Client: How does an antibody grip a site where greasy helical side chains sit beside a basic arginine and a scattering of acidic groups? That is the problem posed by 5-carboxymethyl-2-hydroxymuconate isomerase from Pseudomonadota.

The target sequence is: MPHLNLEYSDNLPALNVDVLLLRLNHALVGSGQFADEADIKSRAQAFQHYRVGIAPGERAFVHVRLAILGGRSVEVKQQLSNSLLEVLREATTEHTGVDLQLCVEVLDIEREPYAKLRLPG

The starting antibody Fv is: VH: QVQLVQSGAEVKKPGSSVKVSCKASGGSISDYMIHWVRQAPGQGLEWMGGIILFIDKIDYNQRFKGRVTITADESTSTAYMELSSLRSEDTAVYYCARNKSKFSPQGLFFYWGQGTLVTVSS VL: DIVMTQTPLSLSVTPGQPASISCRSSQSVQKNPHSQFLHWYLQKPGQSPQLLIYFNKRRASGVPDRFSGSGSGTDFTLKISRVEAEDVGVYYCMQSIQLPFTFGQGTKLEIK

Consultant: The outcomes and structures here are all computational predictions, and none has been measured. Numbering runs sequentially along each chain, without an antibody scheme. Binder residues are marked heavy or light, and the rest belong to the target.

Client: What does light N32I do in CDR-L1?

Consultant: It ranks worse than the start, which remains the baseline. The asparagine rests against target D10. The isoleucine design cannot be placed reliably on the target, so its contacts offer no explanation.

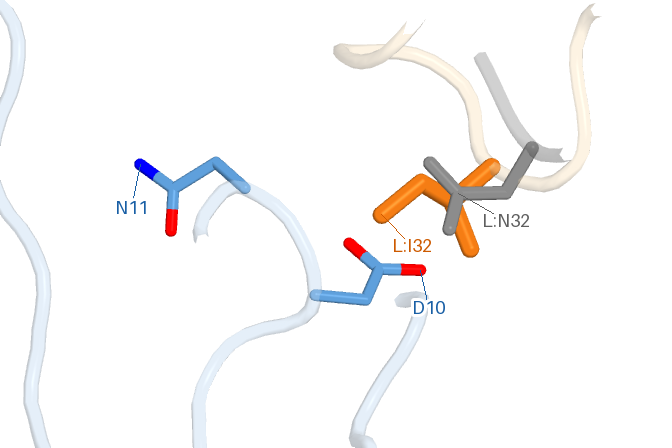
Light N32I beside target D10 and N11, with the old side chain gray, the new one orange and target residues blue. Only one of the repeated predictions is pictured each time, with dashes for its possible hydrogen bonds; the discussion ignores those that don't recur across predictions.

Client: And light Y54W, in the framework?

Consultant: The ranking is about the same, so tyrosine stays. Tryptophan trades a hydrogen bond to the target's E94 backbone for packing against A14 and E94, while light K57 and R58 lose their salt bridges to target E58. Gains and losses may cancel.

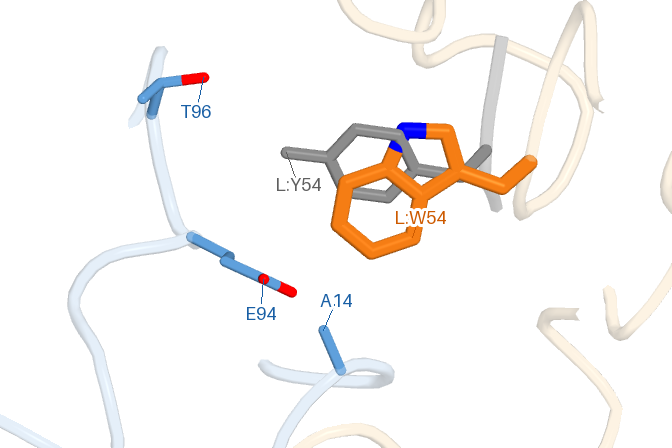
Light Y54W with target A14, E94 and T96.

Client: How about light H34R in CDR-L1?

Consultant: It ranks roughly level and is not kept. Arginine turns a hydrogen bond with target D10 into a salt bridge, still touches N11 and Y50, and bonds to the Q48 backbone. Light R58 loses its salt bridge to target E58, perhaps offsetting that.

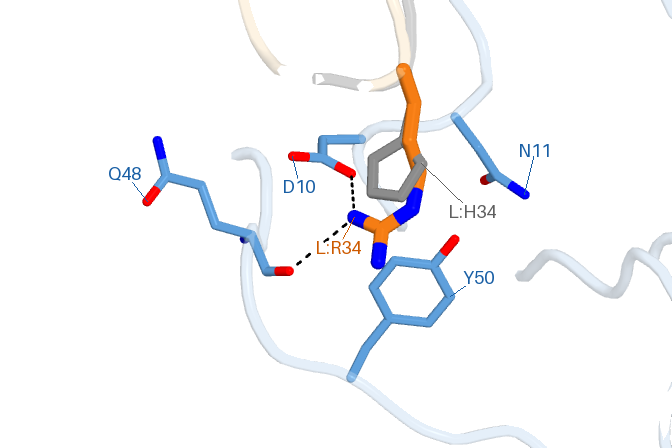
Light H34R with target D10, N11, Q48 and Y50.

Client: What happens with heavy F103V in CDR-H3?

Consultant: This substitution is predicted to improve binding and enters the baseline. Valine keeps the ring's contacts with target V19, L20 and A91 but gives up R23, V87 and E90. Its backbone now hydrogen-bonds to that of target N16, replacing a bond from heavy S104. Heavy D31 and S101 gain backbone hydrogen bonds with target R23 and E94, respectively, suggesting that the smaller side chain lets the loops settle.

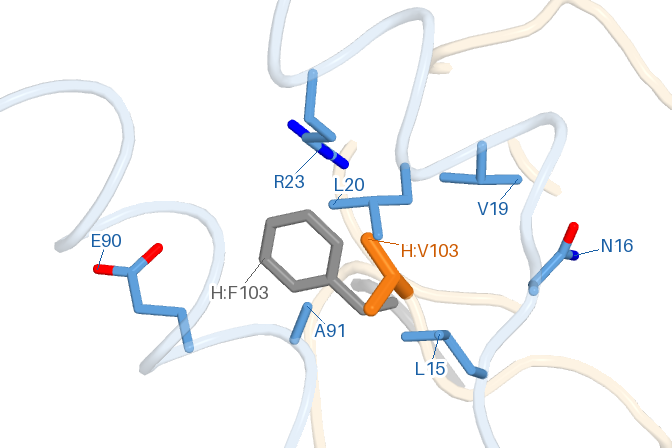
Heavy F103V with target N16, V19, L20, R23, E90 and A91.

Client: And heavy I52F in CDR-H2?

Consultant: That design ranks far better and becomes the baseline. Isoleucine has no consistent contact, whereas phenylalanine reaches target V19, plausibly covering more hydrophobic surface. Heavy K102 also gains a salt bridge with target E90, although heavy D31 and light N32 lose some packing.

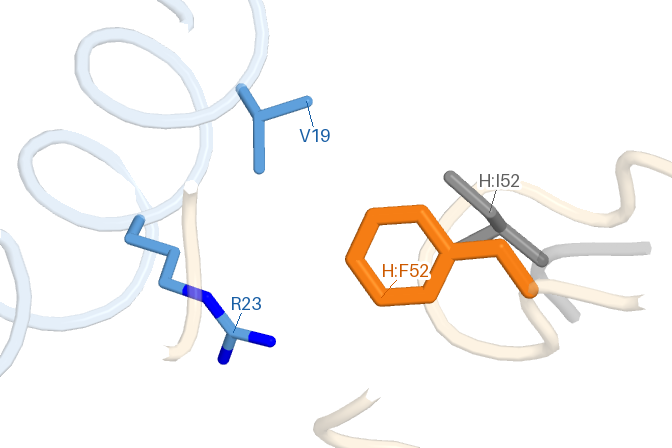
Heavy I52F with target V19 and R23.

Client: What about heavy L108A in CDR-H3?

Consultant: It ranks better and is carried forward. Leucine only grazes target A14 and E94, and alanine makes no lasting contact. Elsewhere, heavy P105 meets target V19 and light R58 meets target H95, while hydrogen bonds to E94 and T96 disappear. Trimming may help the loop's neighbours fit, but the contacts do not settle the cause.

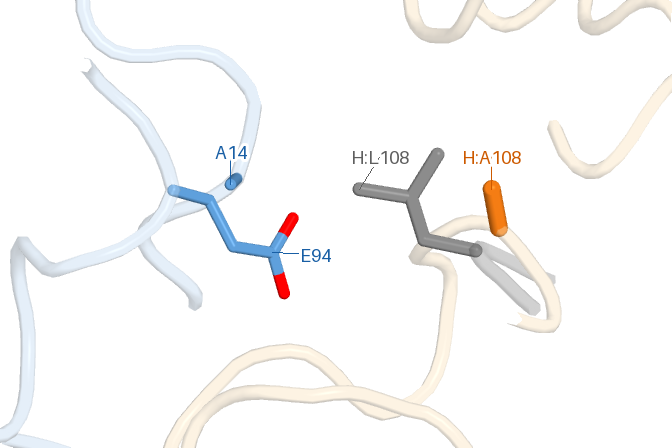
Heavy L108A with target A14 and E94.

Client: Does removing a hydroxyl with light Y54F matter?

Consultant: Predicted binding is essentially unchanged, and the baseline stands. The ring still lies against target E94 but loses its hydrogen bond to that backbone. Either the bond matters little, or a new one from heavy K100 to target E94 compensates.

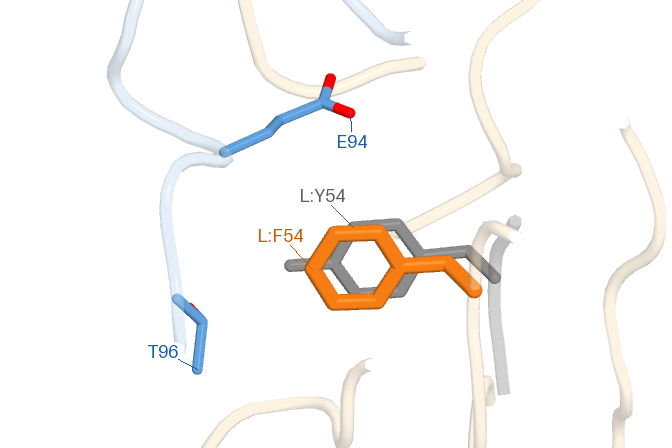
Light Y54F with target E94 and T96.

Client: How does heavy I55Y fare in CDR-H2?

Consultant: It ranks about the same and is left out. Isoleucine already touches target V19, and tyrosine's added reach to D18 and L22 brings no evident benefit.

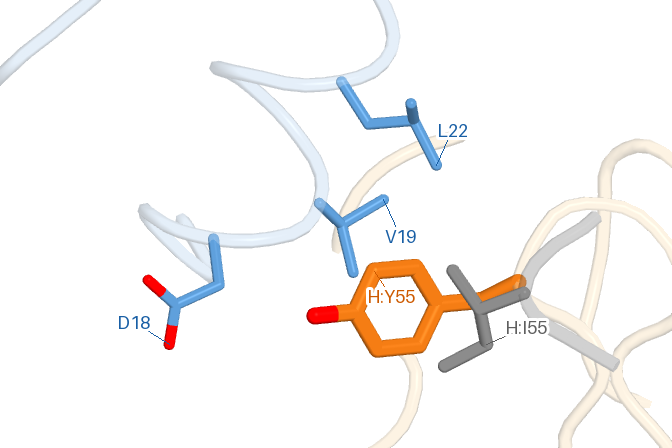
Heavy I55Y with target D18, V19 and L22.

Client: And heavy K102R in CDR-H3?

Consultant: The ranking holds steady, so lysine stays. Both residues form a salt bridge with target E90 and a backbone hydrogen bond with R23. Arginine also brings its charge close to R23, with no apparent net penalty.

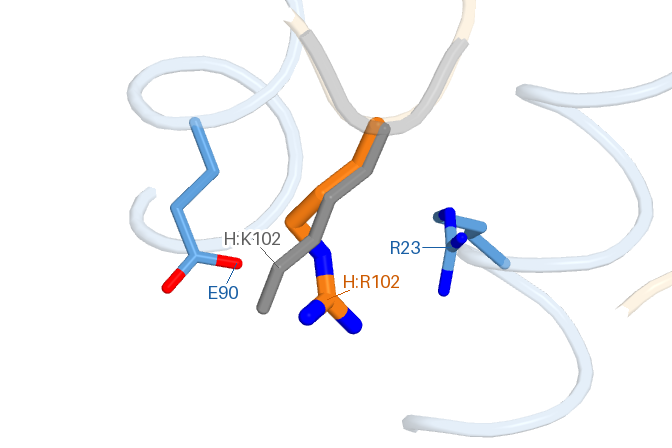
Heavy K102R with target R23 and E90.

Client: What does light Y54W do on the present baseline?

Consultant: Here it is predicted to impair binding. Tryptophan still touches target E94 and again loses the backbone hydrogen bond, but now gains no A14 contact. Heavy S104 also shifts its hydrogen bond from target E94 to the A14 backbone. Since this substitution is neutral in the starting design, its cost seems to depend on its surroundings.

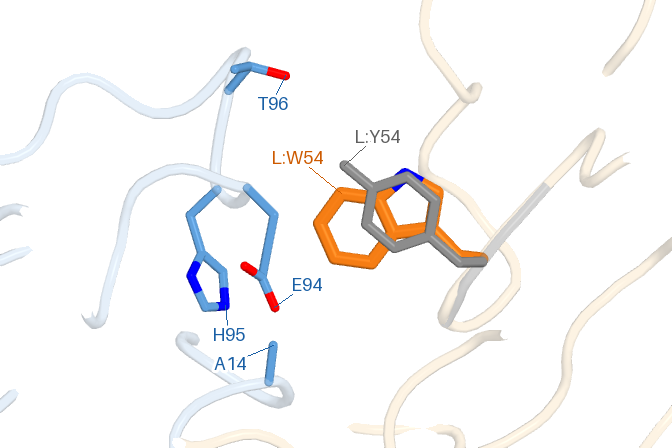
Light Y54W with target A14, E94, H95 and T96.

Client: What about heavy P105D in CDR-H3?

Consultant: It ranks alongside the baseline and is not adopted. Proline touches target N16 and V19, while aspartate leaves V19 and hydrogen-bonds to N16. With new hydrogen bonds from heavy K100 and light N32, this looks like an even trade of packing for polar contacts.

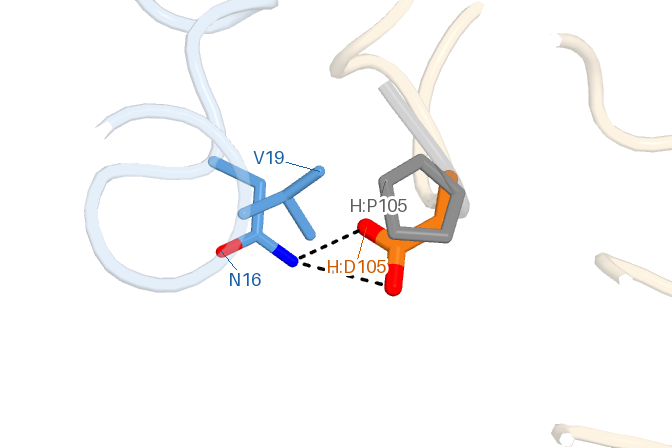
Heavy P105D with target N16 and V19.

Client: And heavy F110R, in the same loop?

Consultant: That design ranks worse. Phenylalanine leans against target E94, but arginine finds no stable partner despite its complementary charge. Heavy S101 also loses its backbone hydrogen bond with target E94, so a looser fit around that glutamate is a likely cause.

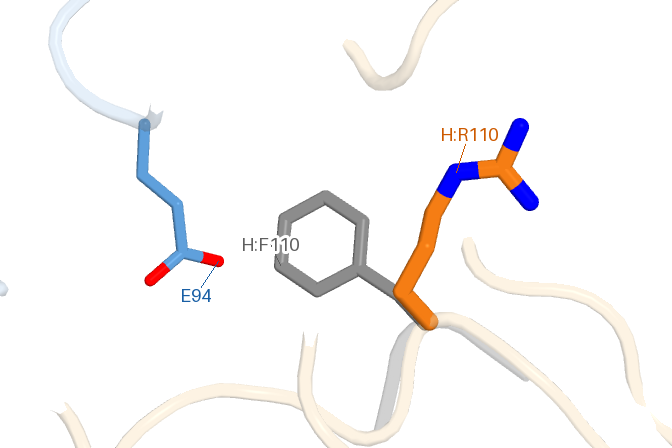
Heavy F110R with target E94.

Client: How does light Y54H compare?

Consultant: It makes no appreciable difference to the ranking, and tyrosine remains. Like phenylalanine, histidine keeps the contact with target E94 without the hydrogen bond, suggesting that a modestly sized ring suffices.

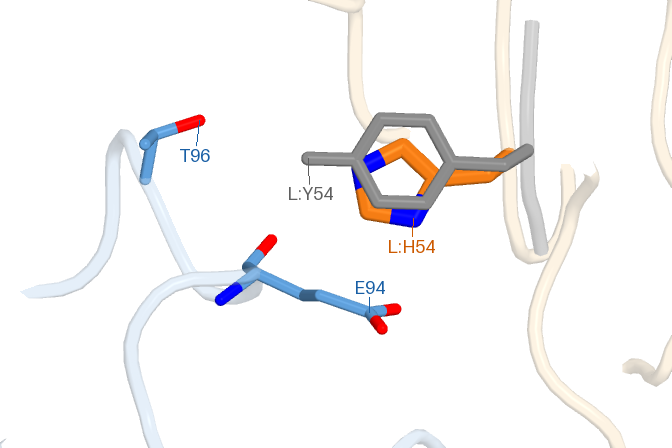
Light Y54H with target E94 and T96.

Client: What does heavy S104R do in CDR-H3?

Consultant: It is predicted to impair binding severely. Serine touches target A14 and hydrogen-bonds to E94, and arginine converts that bond into a salt bridge. However, heavy S101 loses its packing against target E94, light Y54 its hydrogen bond there, and heavy P105 its contact with target V19. The long side chain probably crowds its neighbours.

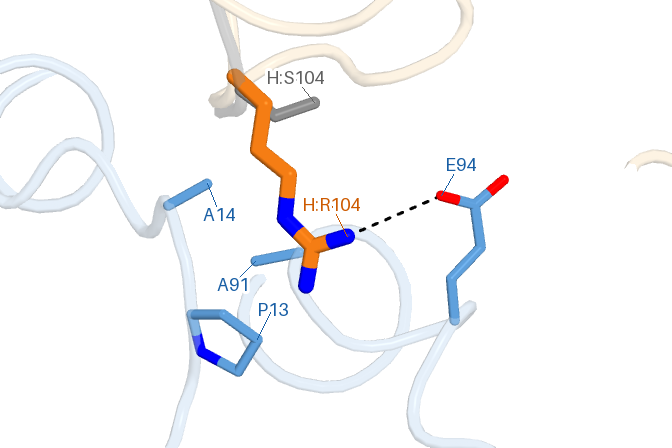
Heavy S104R with target P13, A14, A91 and E94.

Client: And heavy F54K in CDR-H2?

Consultant: This ranks far worse. Phenylalanine lies across target V19, L22, R23 and H26. Lysine gives up that packing and puts a positive charge near R23, which also loses its backbone hydrogen bonds with heavy D31 and K102. Lost coverage and repulsion probably both contribute.

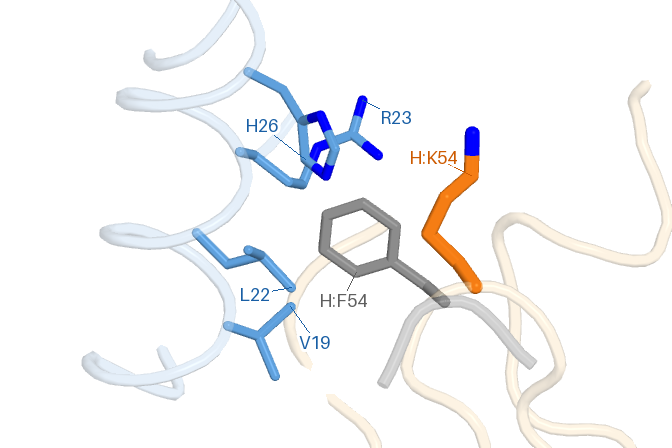
Heavy F54K with target V19, L22, R23 and H26.

Client: What about heavy S104N?

Consultant: Asparagine is predicted to impair binding. It keeps the hydrogen bond to target E94 and adds one to the A14 backbone, but heavy V103 loses its backbone bond with target N16, and heavy P105 leaves target V19. As with arginine, extra bulk seems to disturb the loop.

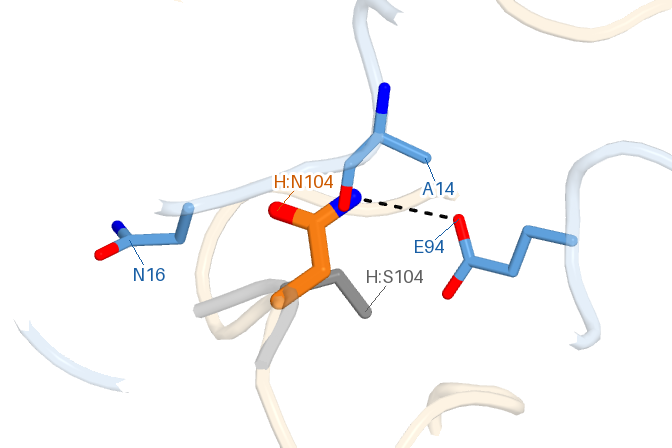
Heavy S104N with target A14, N16 and E94.

Client: And heavy F54Y?

Consultant: It ranks on a par with the baseline and is not kept. Tyrosine preserves the packing across target V19, L22, R23 and H26, and adds hydrogen bonds to H26 and the L22 and R23 backbones. The ring appears to do the work, and the new bonds may only repay the cost of shedding water.

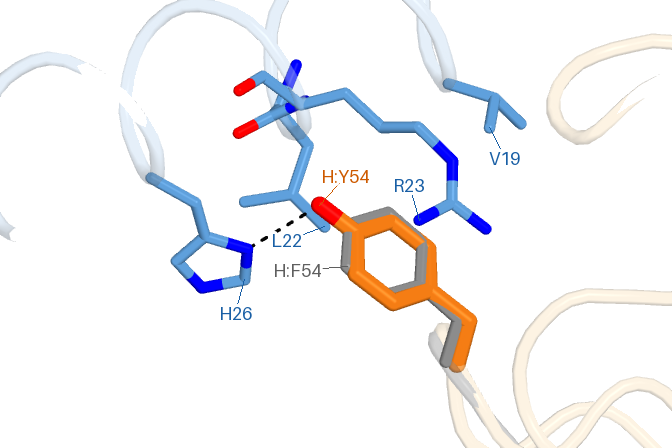
Heavy F54Y with target V19, L22, R23 and H26.

Client: Which design ranks best overall?

Consultant: The one carrying heavy I52F/F103V/L108A, with the light chain unchanged. It ranks far better than the start, and its interface is confidently predicted.

Its sequence is: VH: QVQLVQSGAEVKKPGSSVKVSCKASGGSISDYMIHWVRQAPGQGLEWMGGIFLFIDKIDYNQRFKGRVTITADESTSTAYMELSSLRSEDTAVYYCARNKSKVSPQGAFFYWGQGTLVTVSS VL: DIVMTQTPLSLSVTPGQPASISCRSSQSVQKNPHSQFLHWYLQKPGQSPQLLIYFNKRRASGVPDRFSGSGSGTDFTLKISRVEAEDVGVYYCMQSIQLPFTFGQGTKLEIK

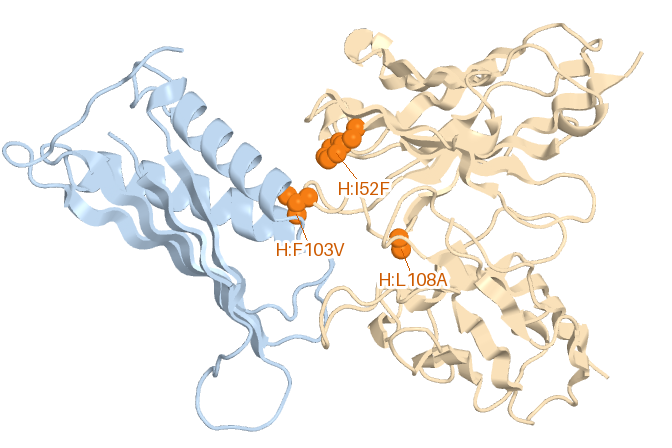
The whole final complex, with the target pale blue, the binder pale orange and the heavy I52F/F103V/L108A side chains as orange spheres.

Client: So what does this target want from a binder?

Consultant: The predictions favor hydrophobic cover for the helix around target V19: phenylalanine at heavy 52, phenylalanine or tyrosine at heavy 54, and a compact valine at heavy 103. They also favor small residues in CDR-H3, with serine at heavy 104 and alanine at heavy 108. Target E94 takes a hydrogen bond from that serine and is flanked by heavy F110 and a ring at light 54, where tyrosine, phenylalanine and histidine serve about equally.

Around this core, the modelled salt bridges pair heavy D31 with target R23, lysine or arginine at heavy 102 with target E90, and light K57 and R58 with target E58.

The predictions argue against enlarging heavy 104, replacing the rings at heavy 54 or 110 with positive side chains, isoleucine at light 32, and tryptophan at light 54 in the final design. They give little reward for an added hydrogen bond or salt bridge that costs neighbouring contacts.